# A nanobody at the exposed methionine of UPF0235 protein DDW17_04230

A methionine near the end of a helix offers a flexible, greasy side chain on the bacterial UPF0235 protein DDW17_04230. A second helix adds hydrophobic surface beside it, and nearby loops carry lysines and an arginine. All structures and outcomes described here are model predictions, and none has been checked by experiment.

Target sequence: MVKIALKVITNAKKREIKMEGSSLKIKLISSPGEGKANQELVNFLSSMFGVKKSEIKIIRGEKERKKLLSLPLDEEVFRRIIEKIQRLQ

Starting nanobody: DVQLVESGGGLVQAGGSLRVSCAASGRLFPGSVMGWFRQAPGKEREFVAAIRLLLDRTYYADSVKGRFTISRDSAKNTVYLQMNSLKPEDTAVYYCAAGEVGDVSEIIRPSSYEYWGQGTQVTVSS

Computed backbone of the complex, before any changes:
């Protein structure tokens, strides 16, 4: 299990992921509210990291822009994916 | 808005090799999966192989492991399926698929994929 801190931006024109300092910035298309943004976040991370949606947990900040999530990944695999995302920036 | 175009199908003798390609036009998200399904007459479409574009992580159906290799050209949105040691039971229409797909339980299901090619026929004669 890996815990990640991230910031969510809603109402974007496209989904995007990038590193800002030591945390992730995630842009989502959904409007804020009613859980749609959180569902889009979980789906996006599931596809990016190749993990089950049901095993992604929002630990803190369910209703807030700044969130802490748990991902079912090894730390090494997580770091390799993050490094690739940074190089794509 | 992605279009997938398969190429490279054909007739080959059992024991032979064939390489099929799938070119994607348009933009795929970085975490997208591209893969291959096949459908023989009278059978359901079945999973063959897939590659997750982020880190080129690969997945194979048990029936093709060790014989088929999926790869891609990182400079192009093109994936390849190298098919070696072909058997008559590999005869099928091979379809390219792409989408934002989660873990392996989703990768093996046709319903997980948003975009599909029109297919290319592979025929393996005895």
């Amino acid at each position: 299990m890996v815990k990640i801190a991230l910031k969510v931006i809603t109402n974007a024109k496209k989904r995007e992921i990038k590193m800002e300092g030591s945390s992730l910035k995630i842009k989502l298309i959904s409007s804020p509210g009613e859980g749609k943004a959180n569902q889009e976040l979980v789906n996006f991370l599931s596809s990016m990291f190749g993990v089950k949606k049901s095993e992604i947990k929002i630990i803190r900040g369910e209703k807030e822009r700044k969130k802490l999530l748990s991902l079912p990944l090894d730390e090494e695999v997580f770091r390799r994916i993050i490094e690739k995302i940074q190089r794509l920036q | 808005d992605v279009q997938l175009v398969e190429s490279g199908g054909g007739l080959v003798q059992a024991g032979g090799s064939l390489r099929v390609s799938c070119a994607a036009s348009g933009r795929l998200f970085p975490g997208s999966v591209m893969g291959w399904f096949r459908q023989a007459p009278g059978k359901e479409r079945e999973f063959v192989a897939a590659i997750r574009l982020l880190l080129d992580r690969t997945y194979y159906a048990d029936s093709v492991k060790g014989r088929f290799t999926i790869s891609r050209d990182s400079a192009k949105n093109t994936v390849y399926l190298q098919m070696n040691s072909l058997k008559p039971e590999d005869t099928a229409v091979y379809y390219c698929a792409a989408g934002e797909v989660g873990d392996v339980s989703e990768i093996i299901r046709p319903s997980s994929y948003e975009y599909w090619g029109q297919g290319t026929q592979v025929t393996v004669s005895s």

Residues are numbered sequentially along each chain, not by an antibody scheme. Each design added mutations to the parent sequence, meaning the best binder found up to that point. Mutated residues always belong to the nanobody.

## The loops around target Ser47 and Met48

The first design combined Gly31Met, Arg52Tyr, Leu54Gln and Val101Tyr. Gly31, Arg52 and Val101 had each hydrogen-bonded to target Ser47, while Leu54 lay against target Met48, Ile81 and Lys84. Of the two sequences, the parent was by far the better predicted binder. The variant could not be placed reliably, perhaps because added bulk crowded the helix just as a hydrophobic contact turned polar.

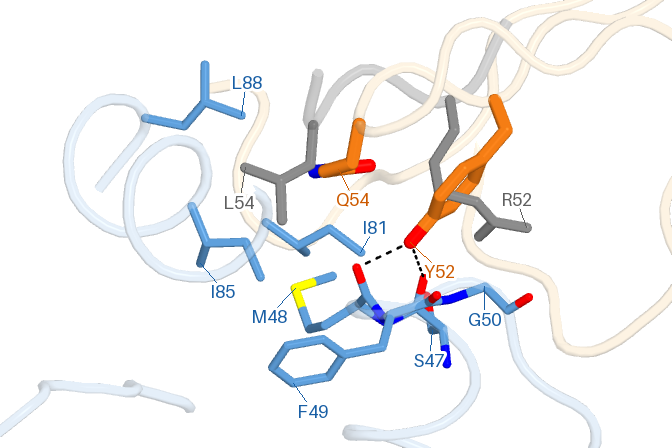
Leu54Gln and Arg52Tyr near target Ser47, Met48 and Ile81, with old side chains gray, new ones orange and target residues blue. The close-ups each come from a single predicted structure, whose polar contacts are dashed; the discussion ignores those that don't recur across predictions.

Next came Phe29Ser, Asp56Glu, Val101Ile and Ser105Ala. Phe29 had rested on target Arg15, Val101 had bonded through its backbone to Ser47, Ser105 had grazed Lys52, and Asp56 had no lasting partner. Computationally, the variant bound more favorably and became the parent sequence. Of the new residues, only Ile101 reached the target, brushing Ser47. Elsewhere, binder Leu54, Arg57 and Asp103 gained hydrogen bonds to target Lys84, Gly50 and Lys53, while Arg52 and Arg57 lost those to Ser47 and Phe49. The loops may have settled differently, but no single mutation can take the credit.

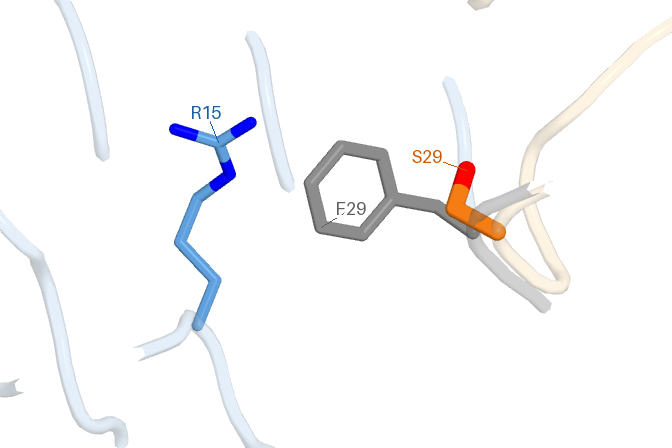
Phe29Ser beside target Arg15.

Pro30Glu and Arg52Phe replaced a proline nestled against target Met48 and Leu88 and an arginine lying over Gly50. With these mutations the predicted complex weakened sharply, and no dependable arrangement emerged. A carboxylate probably suited that greasy patch poorly, and phenylalanine could not offer a side-chain hydrogen bond to the nearby target backbone.

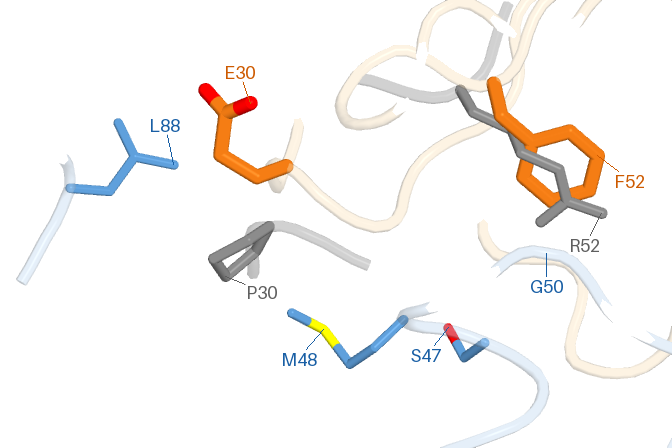
Pro30Glu and Arg52Phe with target Ser47, Met48, Gly50 and Leu88.

Leu54Ser was paired with Ile101Phe. Leu54 had packed against target Lys84 and Ile85 and bonded to Lys84 through its backbone, whereas Ile101 only skimmed Ser47. The predicted binding outlook was strongly negative. The variant found no clear position on the target. Serine would leave much of the leucine's space empty, though the larger ring at 101 may also have interfered.

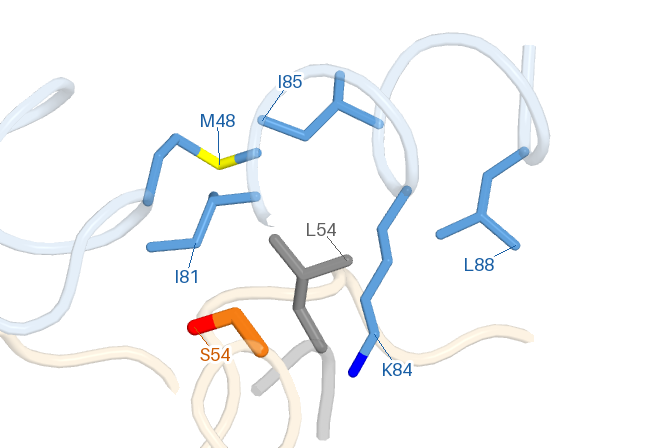
Leu54Ser facing target Met48, Ile81, Lys84 and Ile85.

## The rim and the hydrophobic patch

Leu28Ile and Ile108Pro changed two residues with no persistent target contact. Following these mutations, predicted binding was enhanced, and both were carried forward. Neither new residue touched the target either, but binder Leu54 regained target Met48, and Gly102 formed a backbone-to-backbone hydrogen bond with Val51. The salt bridge from binder Glu100 to target Arg15 disappeared, as did the bonds to Gly50 and Lys53. Proline restricts backbone motion, so it may have helped shape CDR3, the third binding loop.

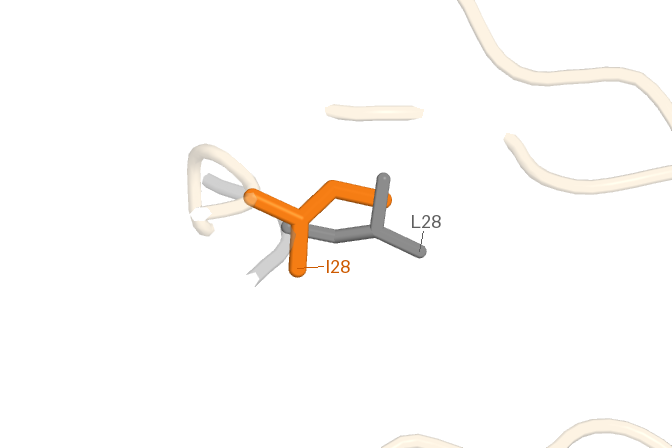
Leu28Ile, with no target residue close enough to be drawn.

Leu54Arg and Leu55Ile altered neighboring leucines, the first against target Met48, Lys84 and Ile85, the second against Phe49 and Ile81. When these went into the binder, predicted affinity fell steeply and the binding geometry became uncertain. Arginine would bring positive charge into a hydrophobic patch beside a lysine, and isoleucine's earlier branch might have fitted poorly.

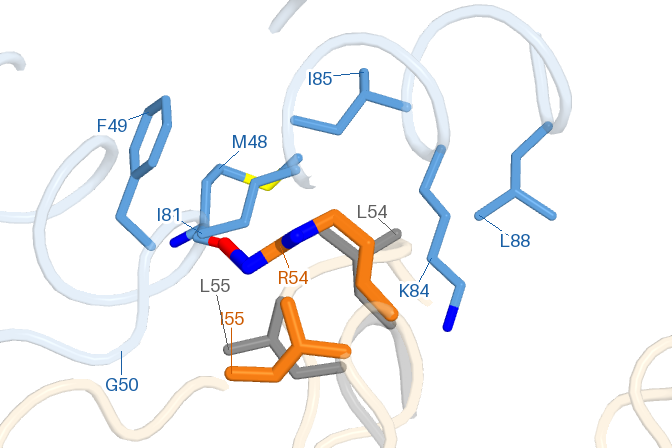
Leu54Arg and Leu55Ile among target Met48, Phe49, Ile81, Lys84 and Ile85.

Arg27Leu removed a positive charge near target Lys14, and Gly31Asn added a side chain where glycine had lightly touched Ser47 and Met48. Between parent and variant, the prediction heavily favored the parent. No trustworthy complex was obtained. Removing a repulsion would ordinarily help, so suspicion falls on position 31, where there may be little room for a side chain.

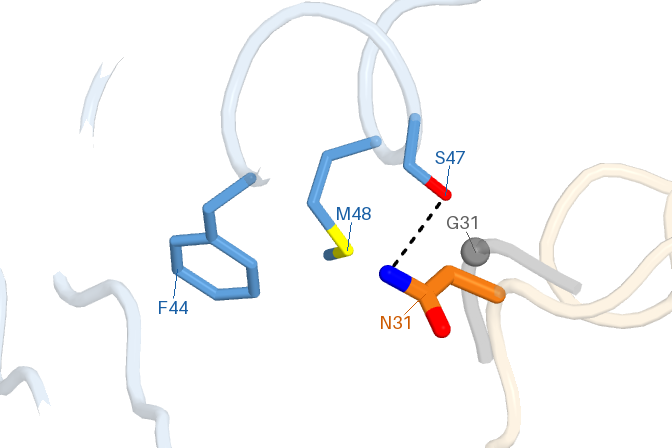
Gly31Asn near target Phe44, Ser47 and Met48.

## CDR3 and its neighbors

Another design carried Pro30Ile, Arg57Val, Ile101Asp and Gly102Glu. Pro30 had covered target Met48 and Leu88, and Gly102 had paired with the Val51 backbone. Arg57 had grazed target Phe49, Gly50 and Val77, and Ile101 had grazed Ser47. In the calculations, this binder compared very unfavorably with the parent and lacked a convincing placement. Replacing both a proline and a glycine could have reshaped two loops at once.

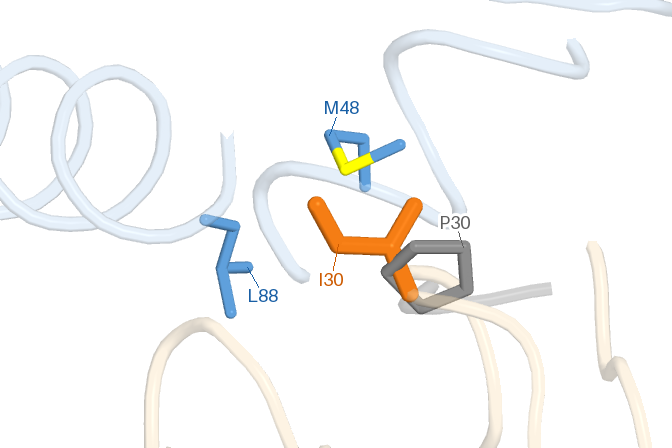
Pro30Ile against target Met48 and Leu88.

Arg52Thr and Ile101Ser shortened the side chains over target Gly50 and beside Ser47. Owing to this pair, the modelled complex became much weaker, with no reliable docking arrangement. The smaller residues may have left the end of the target helix poorly covered.

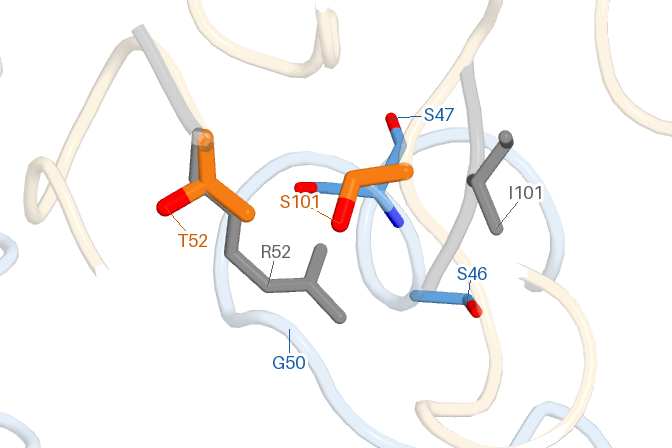
Ile101Ser and Arg52Thr near target Ser46, Ser47 and Gly50, with the variant laid onto the earlier design's pose.

Pro30Leu changed the residue on target Met48 and Leu88, while Pro108Ile restored isoleucine at a position away from the target. The computed outlook for binding was decidedly poor. Leu30 kept the same partners, and the binder even regained bonds to target Ser47, Gly50 and Arg15. However, Gly102 lost its bond to target Val51, and Asp103 left Lys52. That backbone bond had arrived with Pro108 and now left with it, which suggests the proline supported it, although lost rigidity at 30 could also have mattered.

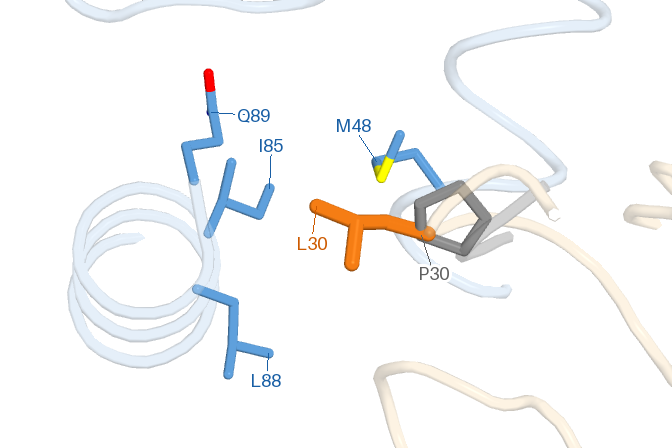
Pro30Leu with target Met48, Ile85, Leu88 and Gln89.

Leu54Gln and Gly102Ser affected the leucine on target Met48, Lys84 and Ile85 and the glycine bonded to Val51. After these mutations, predicted binding was greatly reduced, and the nanobody had no well-defined position. An amide is a poor substitute for leucine on a greasy surface, and even serine might disturb a close backbone pairing.

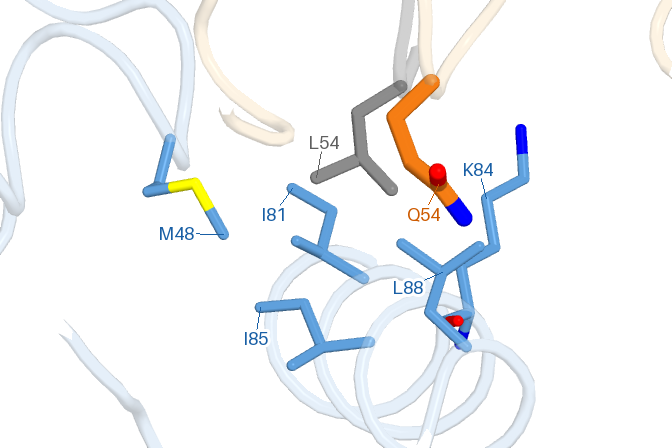
Leu54Gln near target Met48, Ile81, Lys84 and Ile85, with the variant overlaid on the earlier design's pose.

## The basic edge and the helix end

Arg27Asp and Arg52His replaced the arginines near target Lys14 and over Gly50. With both in the binder, predicted affinity rose, and this design became the parent sequence. Asp27 lightly touched target Lys14, His52 hydrogen-bonded to the Ser47 backbone, and Glu100 recovered its salt bridge with Arg15. Less positive charge probably suited this basic surface, and histidine's compact ring can donate a bond to a carbonyl exposed at a helix end.

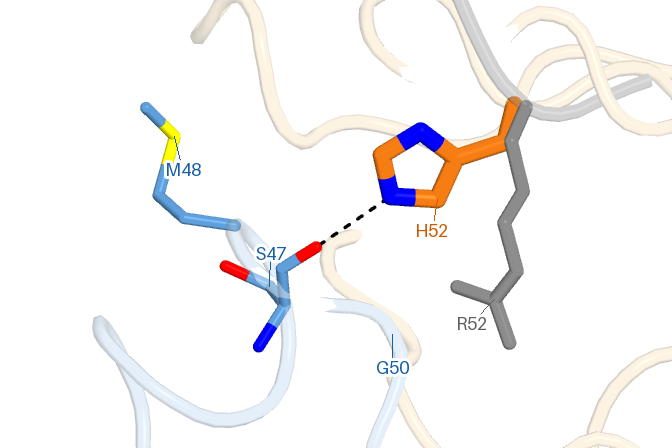
Arg52His beside target Ser47, Met48 and Gly50.

Asp27Arg and His52Arg reversed those mutations at target Lys14 and Ser47. They came with Arg57Thr, at a residue skimming target Phe49 and Gly50, and Val104Asp, at one without a steady partner. Of the two sequences, the parent was the better predicted binder. Arg27 lay against target Lys14, Arg52 merely brushed Ser47 and Gly50, and neither Thr57 nor Asp104 engaged the target. Renewed repulsion and the lost hydrogen bond are plausible causes.

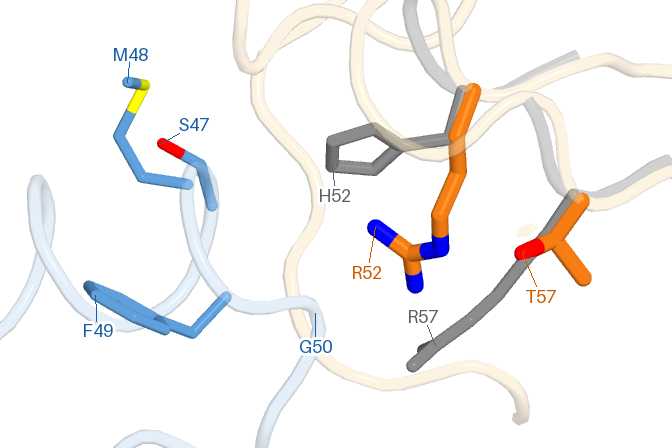
His52Arg and Arg57Thr with target Ser47, Met48, Phe49 and Gly50.

## CDR2 across the two helices

Pro30Glu, His52Gln, Leu55Pro and Ile101Val were tried together. Pro30 had sat on target Met48 and Leu88, His52 had bonded to Ser47, Leu55 had covered Ile81, and Ile101 had brushed Ser47. Computationally, the variant bound far less favorably and could not be positioned with confidence. Valine had been tolerated at 101 in the starting nanobody, so charge at 30 and the changes to CDR2 are likelier explanations.

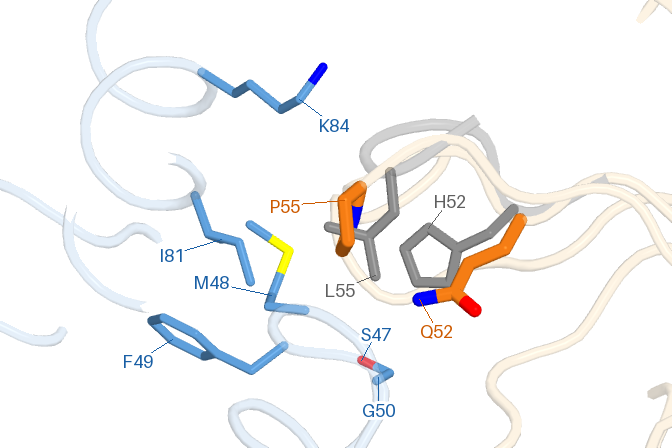
Leu55Pro and His52Gln near target Ser47, Met48, Phe49 and Ile81, with the variant laid onto the earlier design's pose.

Leu54Phe, Leu55Pro, Arg57Tyr and Gly102Thr followed. The leucines had spanned target Met48, Ile81, Lys84 and Ile85, Arg57 had grazed Phe49 and Gly50, and Gly102 had bonded to Val51. These mutations greatly weakened the predicted complex, leaving its geometry unresolved. Phenylalanine retained hydrophobic character but may have been too broad, and proline could have bent the loop.

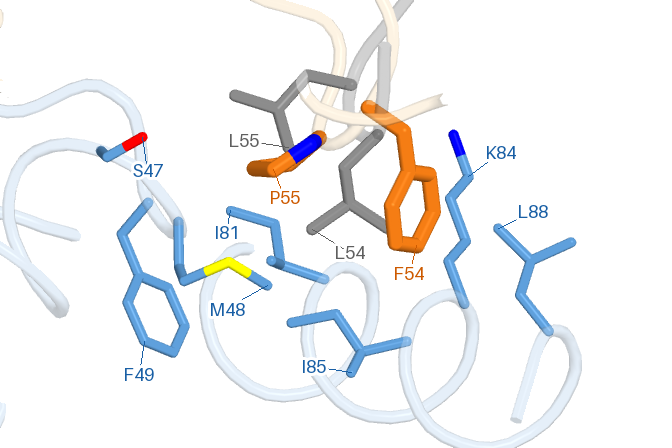
Leu54Phe and Leu55Pro facing target Met48, Phe49, Ile81, Lys84 and Ile85.

His52Phe, Leu54Met, Glu100Asn and Ile101Glu changed, respectively, the bond to target Ser47, the packing on Met48, Lys84 and Ile85, the salt bridge to Arg15, and a light touch on Ser47. The modelled outlook was strongly unfavorable, with no credible placement. The new side chains at 52 and 100 could not reproduce the hydrogen bond and salt bridge, so the result says little about methionine alone.

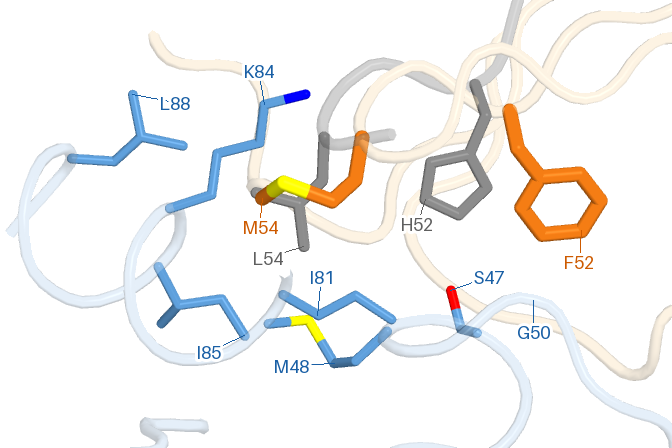
Leu54Met and His52Phe with target Ser47, Met48, Gly50, Lys84 and Ile85.

## What the target wants

The best design overall carried Arg27Asp, Leu28Ile, Phe29Ser, Arg52His, Asp56Glu, Val101Ile, Ser105Ala and Ile108Pro. It was predicted to bind far better than the starting nanobody, with a confidently modelled interface.

Best sequence: DVQLVESGGGLVQAGGSLRVSCAASGDISPGSVMGWFRQAPGKEREFVAAIHLLLERTYYADSVKGRFTISRDSAKNTVYLQMNSLKPEDTAVYYCAAGEIGDVAEIPRPSSYEYWGQGTQVTVSS

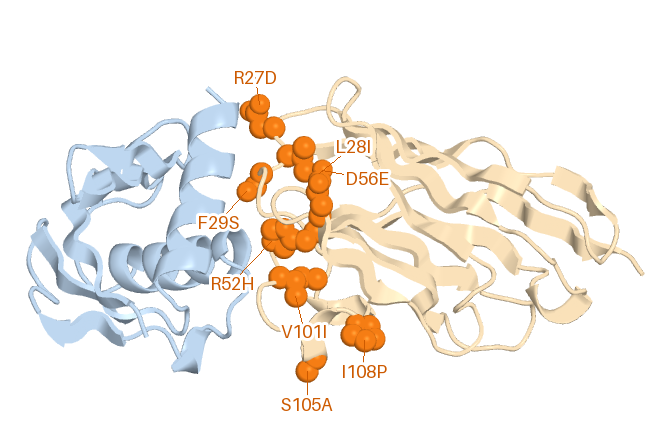
The whole final complex, with the target pale blue, the binder pale orange and side chains that differ from the start as orange spheres.

The predictions favor compact hydrophobic coverage of the two helices: binder Pro30 on target Met48 and Leu88, Leu54 on Met48, Lys84 and Ile85, and Leu55 on Ile81. Around this core, they favor histidine at 52 donating to the target Ser47 backbone and glycine at 102 pairing with Val51, perhaps supported by binder Pro108. Acidic residues suit the basic rim, with binder Glu100 at target Arg15, Asp103 at Lys52 and Asp27 near Lys14.

The predictions disfavor polar or charged residues on the hydrophobic patch, side chains at binder positions 31 and 102, phenylalanine or tyrosine at 52, and departures from valine or isoleucine at 101. Because mutations always came in groups, each preference is an inference rather than an isolated effect.